# An antibody interface with a helix-turn-helix DNA binding domain protein

Our target is a helix-turn-helix DNA binding domain protein: MASKAKCETTEYAGMLRRMIRAYGRRVGDADVEDLAVMLEVQRELDAAIQAAVDSQRENHGRSWADIARATGTSRQAAQKKYGV

Our starting Fv, with heavy (HC) and light (LC) chains each numbered sequentially, is: VH: EVQLVESGGGLVQPGGSLRLSCAASGFFFNIFLMNWVRQAPGKGLEWVGEIRSKSSSYTTHYAESVKGRFTISRDDSKNSLYLQMNSLKTEDTAVYYCARYTSYSTTGGPGGEGLDPWGQGTTVTVSS VL: DIVMTQTPLSLSVTPGQPASISCKSSQSLLDEFETSLLNWVLQKPGQSPQRLIYEATDRLSGVPDRFSGSGSGTDFTLKISRVEAEDVGVYYCMQVYSRPTFGQGTKLEIK

Modelled complex:
Amino acid sequence: MASKAKCETTEYAGMLRRMIRAYGRRVGDADVEDLAVMLEVQRELDAAIQAAVDSQRENHGRSWADIARATGTSRQAAQKKYGV
Amino acid sequence: EVQLVESGGGLVQPGGSLRLSCAASGFFFNIFLMNWVRQAPGKGLEWVGEIRSKSSSYTTHYAESVKGRFTISRDDSKNSLYLQMNSLKTEDTAVYYCARYTSYSTTGGPGGEGLDPWGQGTTVTVSS
Amino acid sequence: DIVMTQTPLSLSVTPGQPASISCKSSQSLLDEFETSLLNWVLQKPGQSPQRLIYEATDRLSGVPDRFSGSGSGTDFTLKISRVEAEDVGVYYCMQVYSRPTFGQGTKLEIK
């Protein structure tokens, strides 16, 4: 089975890290305007984090205290950052 | 500080059983796959097996030399990894290490795919 | 399983002199991002293993810059520019492209 059959979330994070490093090397040798696209990719990650928090809350019953513990913040800070 | 501490080693007769423990601290133990690696006296390192996280249904994989005799388990509520060794043979004599499979740095330093950290090891001697 | 072959298996070096260790894998360790999933690990006498190098070339924090990894795909080298007494021990290459496997180890001694 190909590497995409791996199910560990931390292995996914490792693959993403390696891809991000490769992307940075490519942008560094490309046109300066490619930095703008790279920043848009960064915003996509922020949106994915928000979606992940929403899913943890809605689909898995996590409290704001649970989110705060995982993200290293206070309950109030987590709710302010990710709450509606 | 990220730390792994093995325990439970000792002297056991061939055919016997022993359970090793590995206590983890300083990281979110529950999200990492964990490994056992052993080293026979005067020999090199040999991978024993792995256990994956809850999100991968705690799936385990073993080296052929131990398959069917050893069982890896974990208790995420206790940040603990276990190795149950049954039907022990003299060739199972080794120092047993637990090690975290790391895919990225968790503390801001650079790091990638590999086994890090390793515990101090616990010695298992299988002898008549 | 991927077989890892180290040469030499033993190395005796005068302090201050360089050392070089070769590691060859039975298949390519390159992933789709041009990263070689190869580690170098040192086990000092009486100690547990410790990771020195990841992705073939990158040093872990706290590893002296006299250690350098090179190579890609199937052929890898660990170099120590000036060997010190604290560098004694057994060096292993380890692949993590698949289930981890190790080279036989290279014992480094000071003469």

Every structure and outcome here comes from computational prediction, and none from an assay.

## Around the target's Arg17, Arg18 and Arg21

We begin with HC Leu33 to Arg and LC Glu55 to Trp. The sequence containing both is predicted to bind about as tightly as the parent sequence, our best design so far. HC Arg33 forms a salt bridge with target Glu11 but gives up leucine's contact with Glu8. LC Trp55 trades salt bridges to target Arg17 and Arg21 for packing against those two and Arg18. Gains and losses may cancel, and we keep neither replacement.

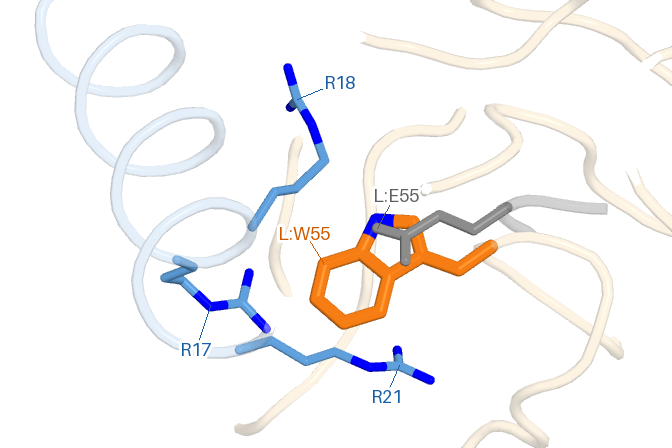
LC Glu55 to Trp, with the old side chain gray, the new one orange, and target Arg17, Arg18 and Arg21 blue. Dashes in these pictures mark polar contacts in a single prediction; the text follows the consensus of the predictions, so the two can differ.

Next comes LC Leu37 to Asp. What it produces is weaker predicted binding. Leucine rests against target Arg18, while the mutant cannot be placed reliably. An acid beside arginine sounds attractive, but arginine also has a hydrocarbon stem, which probably suits a nonpolar neighbor here.

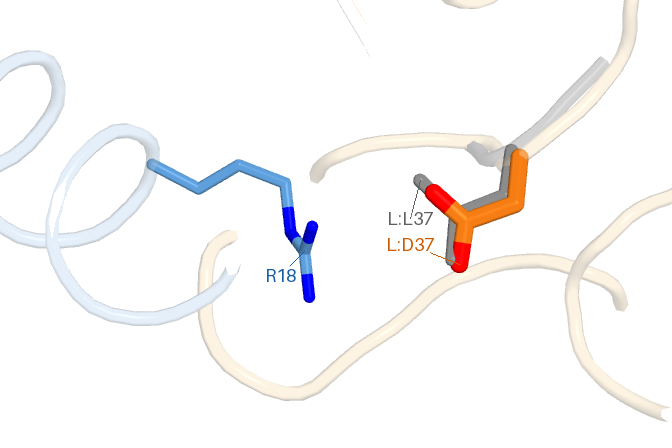
LC Leu37 to Asp, beside target Arg18.

Now take HC Gly112 to Asn with LC Phe33 to Asp. Applied to the parent sequence, the pair strongly disfavors modelled binding. HC Gly112 only grazes target Arg17, whereas LC Phe33 lies across Met15, Arg18 and Met19. No dependable structure emerges. Putting a charge where a ring meets two methionines is plausibly costly, though either replacement could contribute.

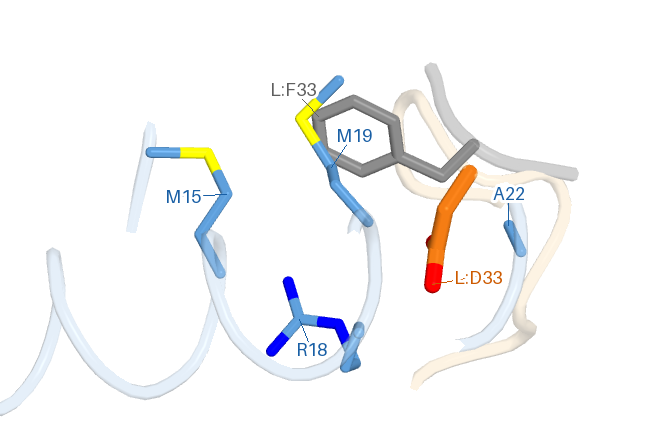
LC Phe33 to Asp, with target Met15, Arg18, Met19 and Ala22.

When HC Gly112 to Glu and LC Glu55 to Asp are applied, contact with the target is expected to weaken. The mutant's position is uncertain, so we reason from the parent sequence. Aspartate keeps the charge of LC Glu55 but is one carbon shorter, perhaps too short to bridge target Arg17 and Arg21. The HC loop may also miss glycine's flexibility.

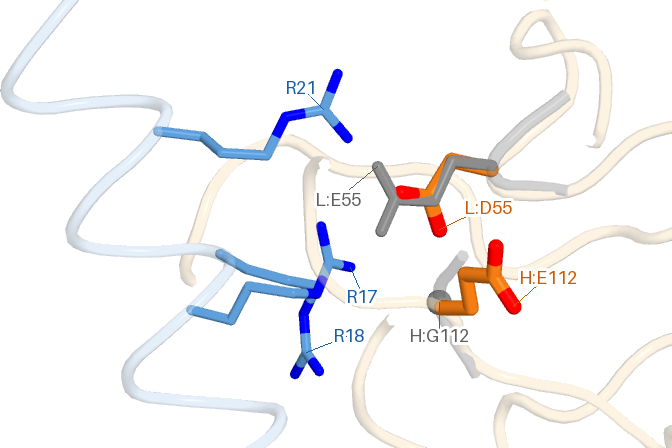
LC Glu55 to Asp and HC Gly112 to Glu, overlaid on the parent sequence's pose, with target Arg17, Arg18 and Arg21.

## Along the target helix, from Thr10 to Arg25

The sequence containing HC Ser103 to Ile is predicted to bind more tightly. In CDR-H3, serine makes a hydrogen bond to the backbone of target Thr10 and a backbone hydrogen bond to Arg17. Isoleucine instead settles against target Ala13 and Gly14. Such small residues leave the helix surface exposed, and covering it with a nonpolar group appears to outweigh the lost bonds. Neighbors adjust too: HC Tyr101 meets target Glu11, while HC Tyr104 leaves Ala13. This mutant becomes the parent sequence.

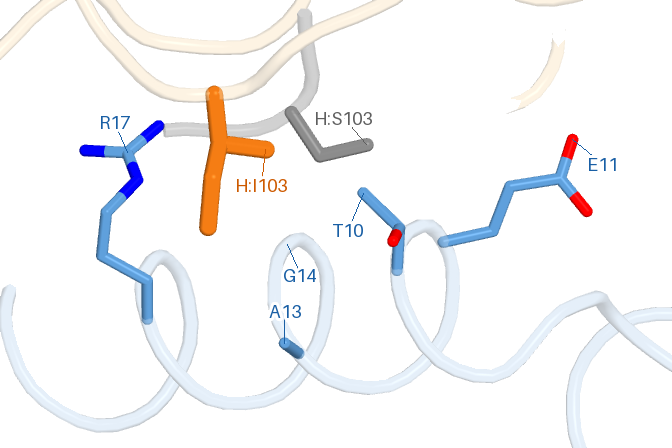
HC Ser103 to Ile, with target Thr10, Glu11, Ala13, Gly14 and Arg17.

In CDR-L1, we pair LC Asp31 to Pro with LC Thr35 to Ile. What they produce is weaker computed binding. Both new residues touch target Arg18, and isoleucine also reaches Arg21, but aspartate's salt bridge to Arg18 is gone. HC Glu113 also loses a bridge to target Arg17. The added packing apparently cannot repay the lost charge pairs.

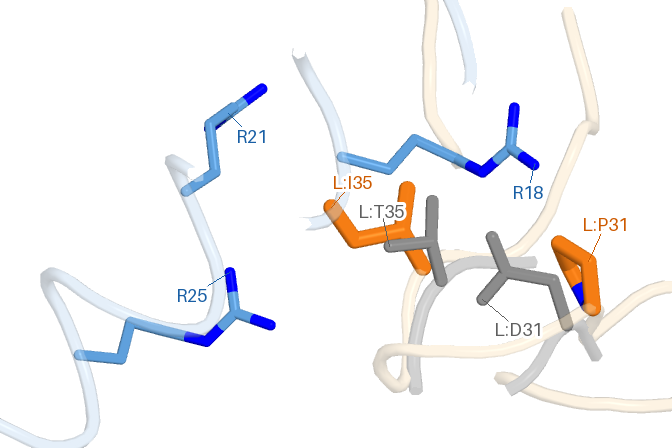
LC Thr35 to Ile and LC Asp31 to Pro, with target Arg18, Arg21 and Arg25.

Applied together, HC Ile103 to Leu and LC Phe33 to Leu sharply disfavor predicted binding. Before the change, isoleucine covers target Ala13 and Gly14, and phenylalanine spans Met15, Arg18 and Met19. Afterward, we have no trustworthy arrangement to inspect. Both replacements stay hydrophobic, which suggests that shape matters at one or both sites: leucine branches farther out than isoleucine and lacks phenylalanine's flat face.

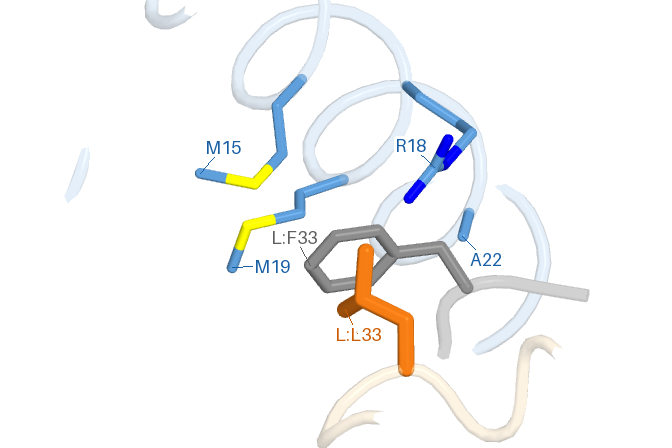
LC Phe33 to Leu, with target Met15, Arg18, Met19 and Ala22.

## The heavy-chain loops, from target Glu8 onto the helix

When we apply HC Ser53 to Arg and LC Asp58 to Thr, the hold on the target is predicted to weaken greatly. HC Ser53 hydrogen-bonds to target Glu8 through backbone and side chain, and LC Asp58 pairs with Arg21. The new contacts are unresolved. Arginine could complement Glu8 but may be too bulky for serine's place, and threonine has no charge to offer Arg21.

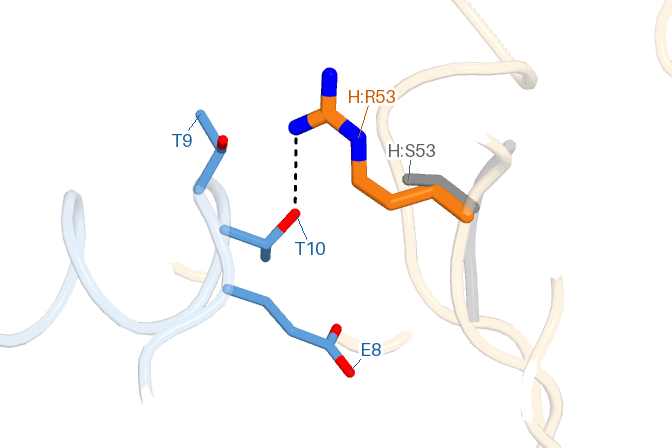
HC Ser53 to Arg, with target Glu8, Thr9 and Thr10.

The sequence containing HC Ile31 to Leu and HC Gly112 to Arg is computed to bind far more loosely. HC Ile31 has a backbone hydrogen bond to target Thr10, which leucine could in principle keep. The new arginine would bring positive charge near target Arg17. Repulsion is a reasonable guess, but we lack a reliable complex to check it against.

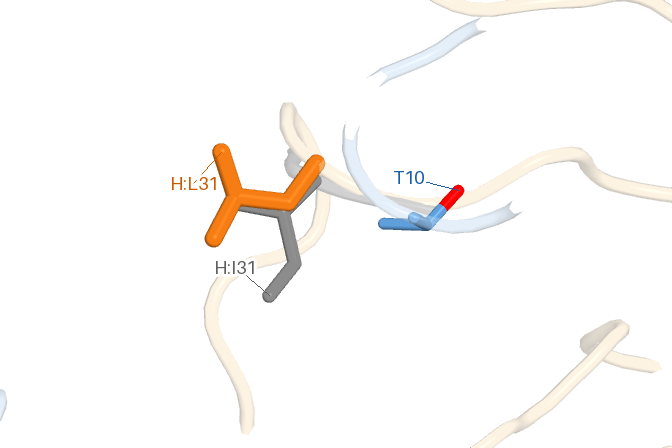
HC Ile31 to Leu, beside target Thr10.

Consider HC Ile31 to Gln with HC Glu113 to Gln. What this pair produces is much weaker predicted binding. HC Glu113 sits against target Gly14 and Arg18 and forms salt bridges with Arg17 and Arg18. Glutamine has nearly the same shape without the charge, so I suspect those bridges matter. Still, the mutant's placement is unclear, and the replacement beside target Thr10 may share the blame.

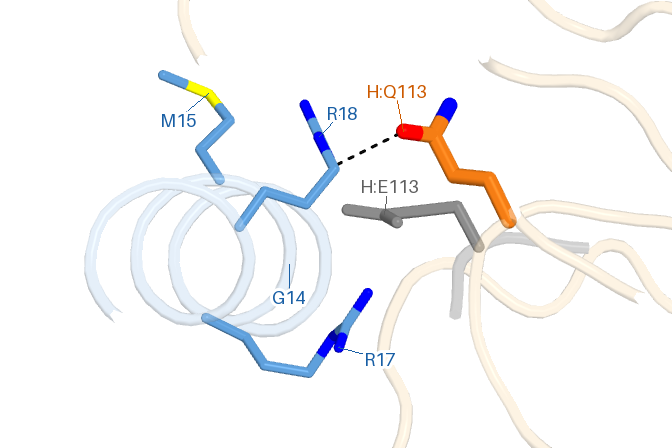
HC Glu113 to Gln, with target Gly14, Met15, Arg17 and Arg18.

Introduced into the parent sequence, HC Leu33 to Phe and HC Ser55 to Phe heavily disfavor modelled binding. At this stage the leucine just brushes target Glu8 and Glu11, and the serine hardly reaches Thr9. Two aromatic rings may crowd this polar patch, although no convincing structure emerges to show it.

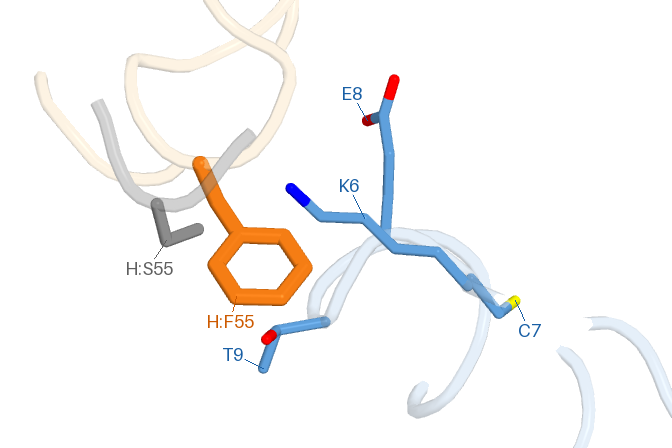
HC Ser55 to Phe, with target Lys6, Cys7, Glu8 and Thr9.

When HC Leu33 to Ile and HC Ile103 to Val are applied, contact with the target is expected to strengthen. HC Ile33 now packs against target Glu8 and Glu11, which leucine only skimmed. HC Val103 keeps target Gly14 and lets go of Ala13. Nearby, HC Ser55 gains a hydrogen bond to target Glu8, while HC Tyr101 eases away from Glu11. Both new side chains branch next to the backbone, which may suit the close fit. We cannot divide the credit, and both carry forward.

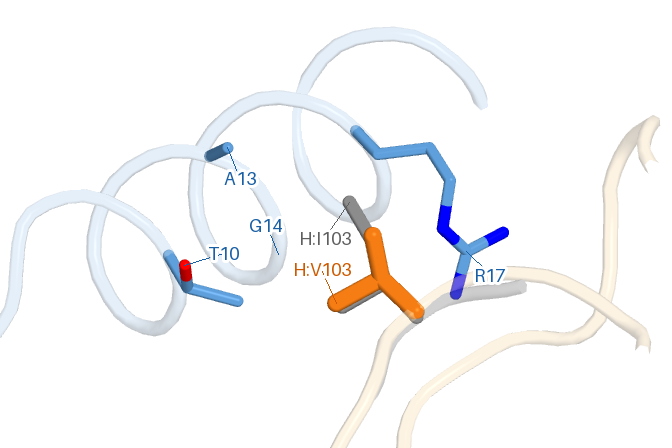
HC Ile103 to Val, with target Thr10, Ala13, Gly14 and Arg17.

## CDR-L2 and CDR-H3 beside the target's charged residues

The sequence containing LC Asp58 to Ser is predicted to bind more loosely. Aspartate forms a salt bridge with target Arg21, whereas serine finds no lasting partner on the target. Because this replacement comes alone, it gives fairly direct evidence that the charge pair contributes.

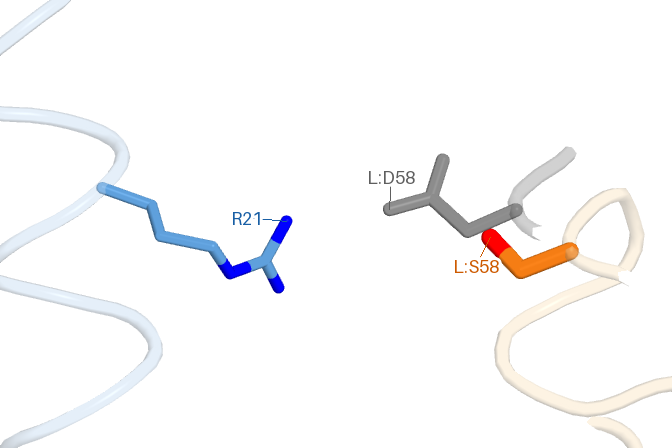
LC Asp58 to Ser, beside target Arg21.

What HC Tyr101 to Leu and HC Gly112 to Asn produce together is weaker modelled binding. Leucine loses tyrosine's faint contact with target Glu11, and asparagine grazes Arg17 much as glycine does. HC Ile31 loses its backbone hydrogen bond to target Thr10, though it and HC Val103 gain packing there. These small shifts do not clearly explain the result.

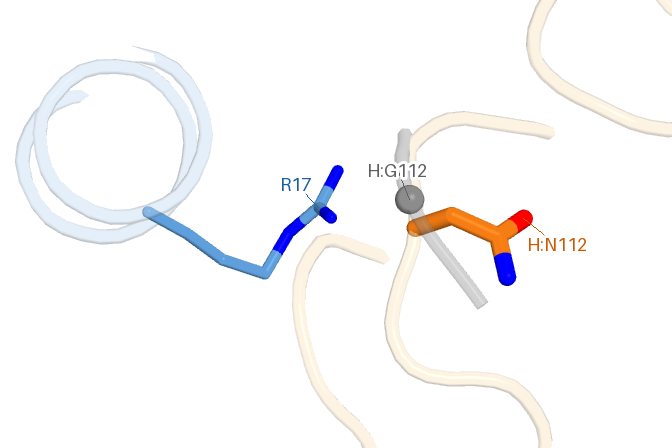
HC Gly112 to Asn, beside target Arg17.

## Around the target's Thr9 and Thr10

Applied to the parent sequence, HC Ser55 to Glu and LC Leu37 to Ile favor predicted binding. Serine's hydrogen bond to target Glu8 gives way to a glutamate that lies along Glu8 and Thr9 and hydrogen-bonds to both the backbone and side chain of Thr9. Acids often suit the start of a helix, which may offset the like charge of Glu8 close by. LC Ile37 touches target Arg18, as leucine did. Either replacement could be helping, and both join the parent sequence.

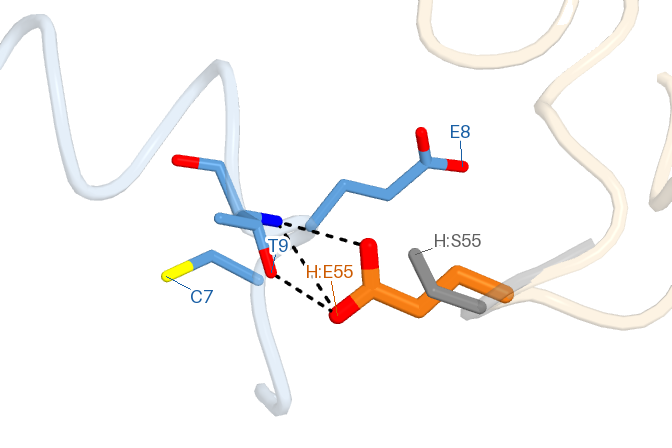
HC Ser55 to Glu, with target Cys7, Glu8 and Thr9.

When HC Ile31 to Asn is applied, binding is predicted to weaken. The backbone hydrogen bond to target Thr10 survives, but HC Phe28 loses its packing against target Arg69 and Ala70. New contacts from HC Tyr101 to target Glu11 and LC Tyr97 to target Ala2 apparently do not compensate. Isoleucine may help hold CDR-H1 in shape.

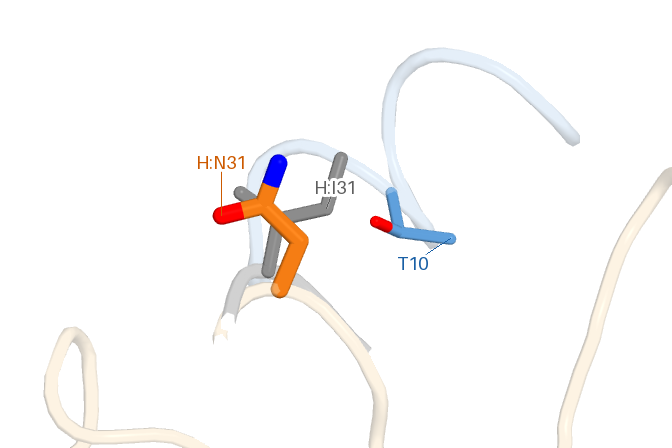
HC Ile31 to Asn, beside target Thr10.

## The interface as a whole

The best design in this series carries HC Leu33 to Ile, HC Ser55 to Glu, HC Ser103 to Val and LC Leu37 to Ile. Its predicted binding ranks far above that of the start.

Its sequence is: VH: EVQLVESGGGLVQPGGSLRLSCAASGFFFNIFIMNWVRQAPGKGLEWVGEIRSKESSYTTHYAESVKGRFTISRDDSKNSLYLQMNSLKTEDTAVYYCARYTVYSTTGGPGGEGLDPWGQGTTVTVSS VL: DIVMTQTPLSLSVTPGQPASISCKSSQSLLDEFETSILNWVLQKPGQSPQRLIYEATDRLSGVPDRFSGSGSGTDFTLKISRVEAEDVGVYYCMQVYSRPTFGQGTKLEIK

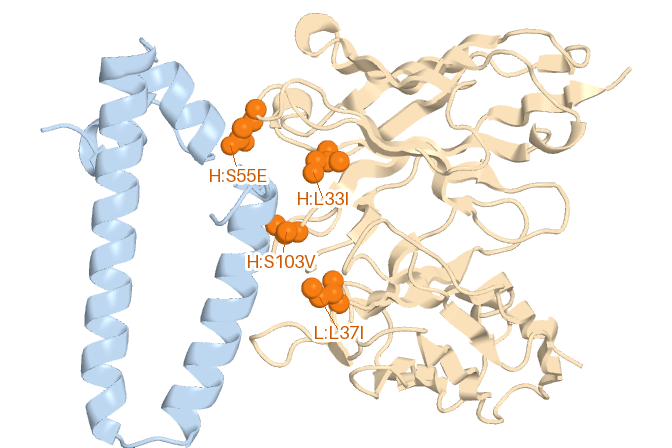
The whole final complex, with the target pale blue, the binder pale orange and side chains that differ from the start as orange spheres.

So what does this target want? The predictions favor acids facing its arginines: HC Glu113 for Arg17 and Arg18, LC Asp31 for Arg18, LC Glu55 for Arg17 and Arg21, and LC Asp58 for Arg21. Of these, only LC Asp58 is tested alone.

They also favor well-fitted nonpolar groups: LC Phe33 over target Met15 and Met19, isoleucine or leucine at LC 37 against Arg18, and valine or isoleucine at HC 103 over Gly14. Around target Glu8 to Glu11, the favored design combines HC Ile31, Phe32 and Ile33 with a salt bridge from HC Arg52 and hydrogen bonds from HC Ser53, Glu55 and Ser56.

The predictions argue against removing the arginine-facing charges without compensation, and against aspartate at LC 37 or asparagine at HC 31. With less certainty, since these replacements come in pairs, they also discourage losing the ring at LC 33, replacing HC Gly112, or putting arginine at HC 53 or phenylalanine at HC 55.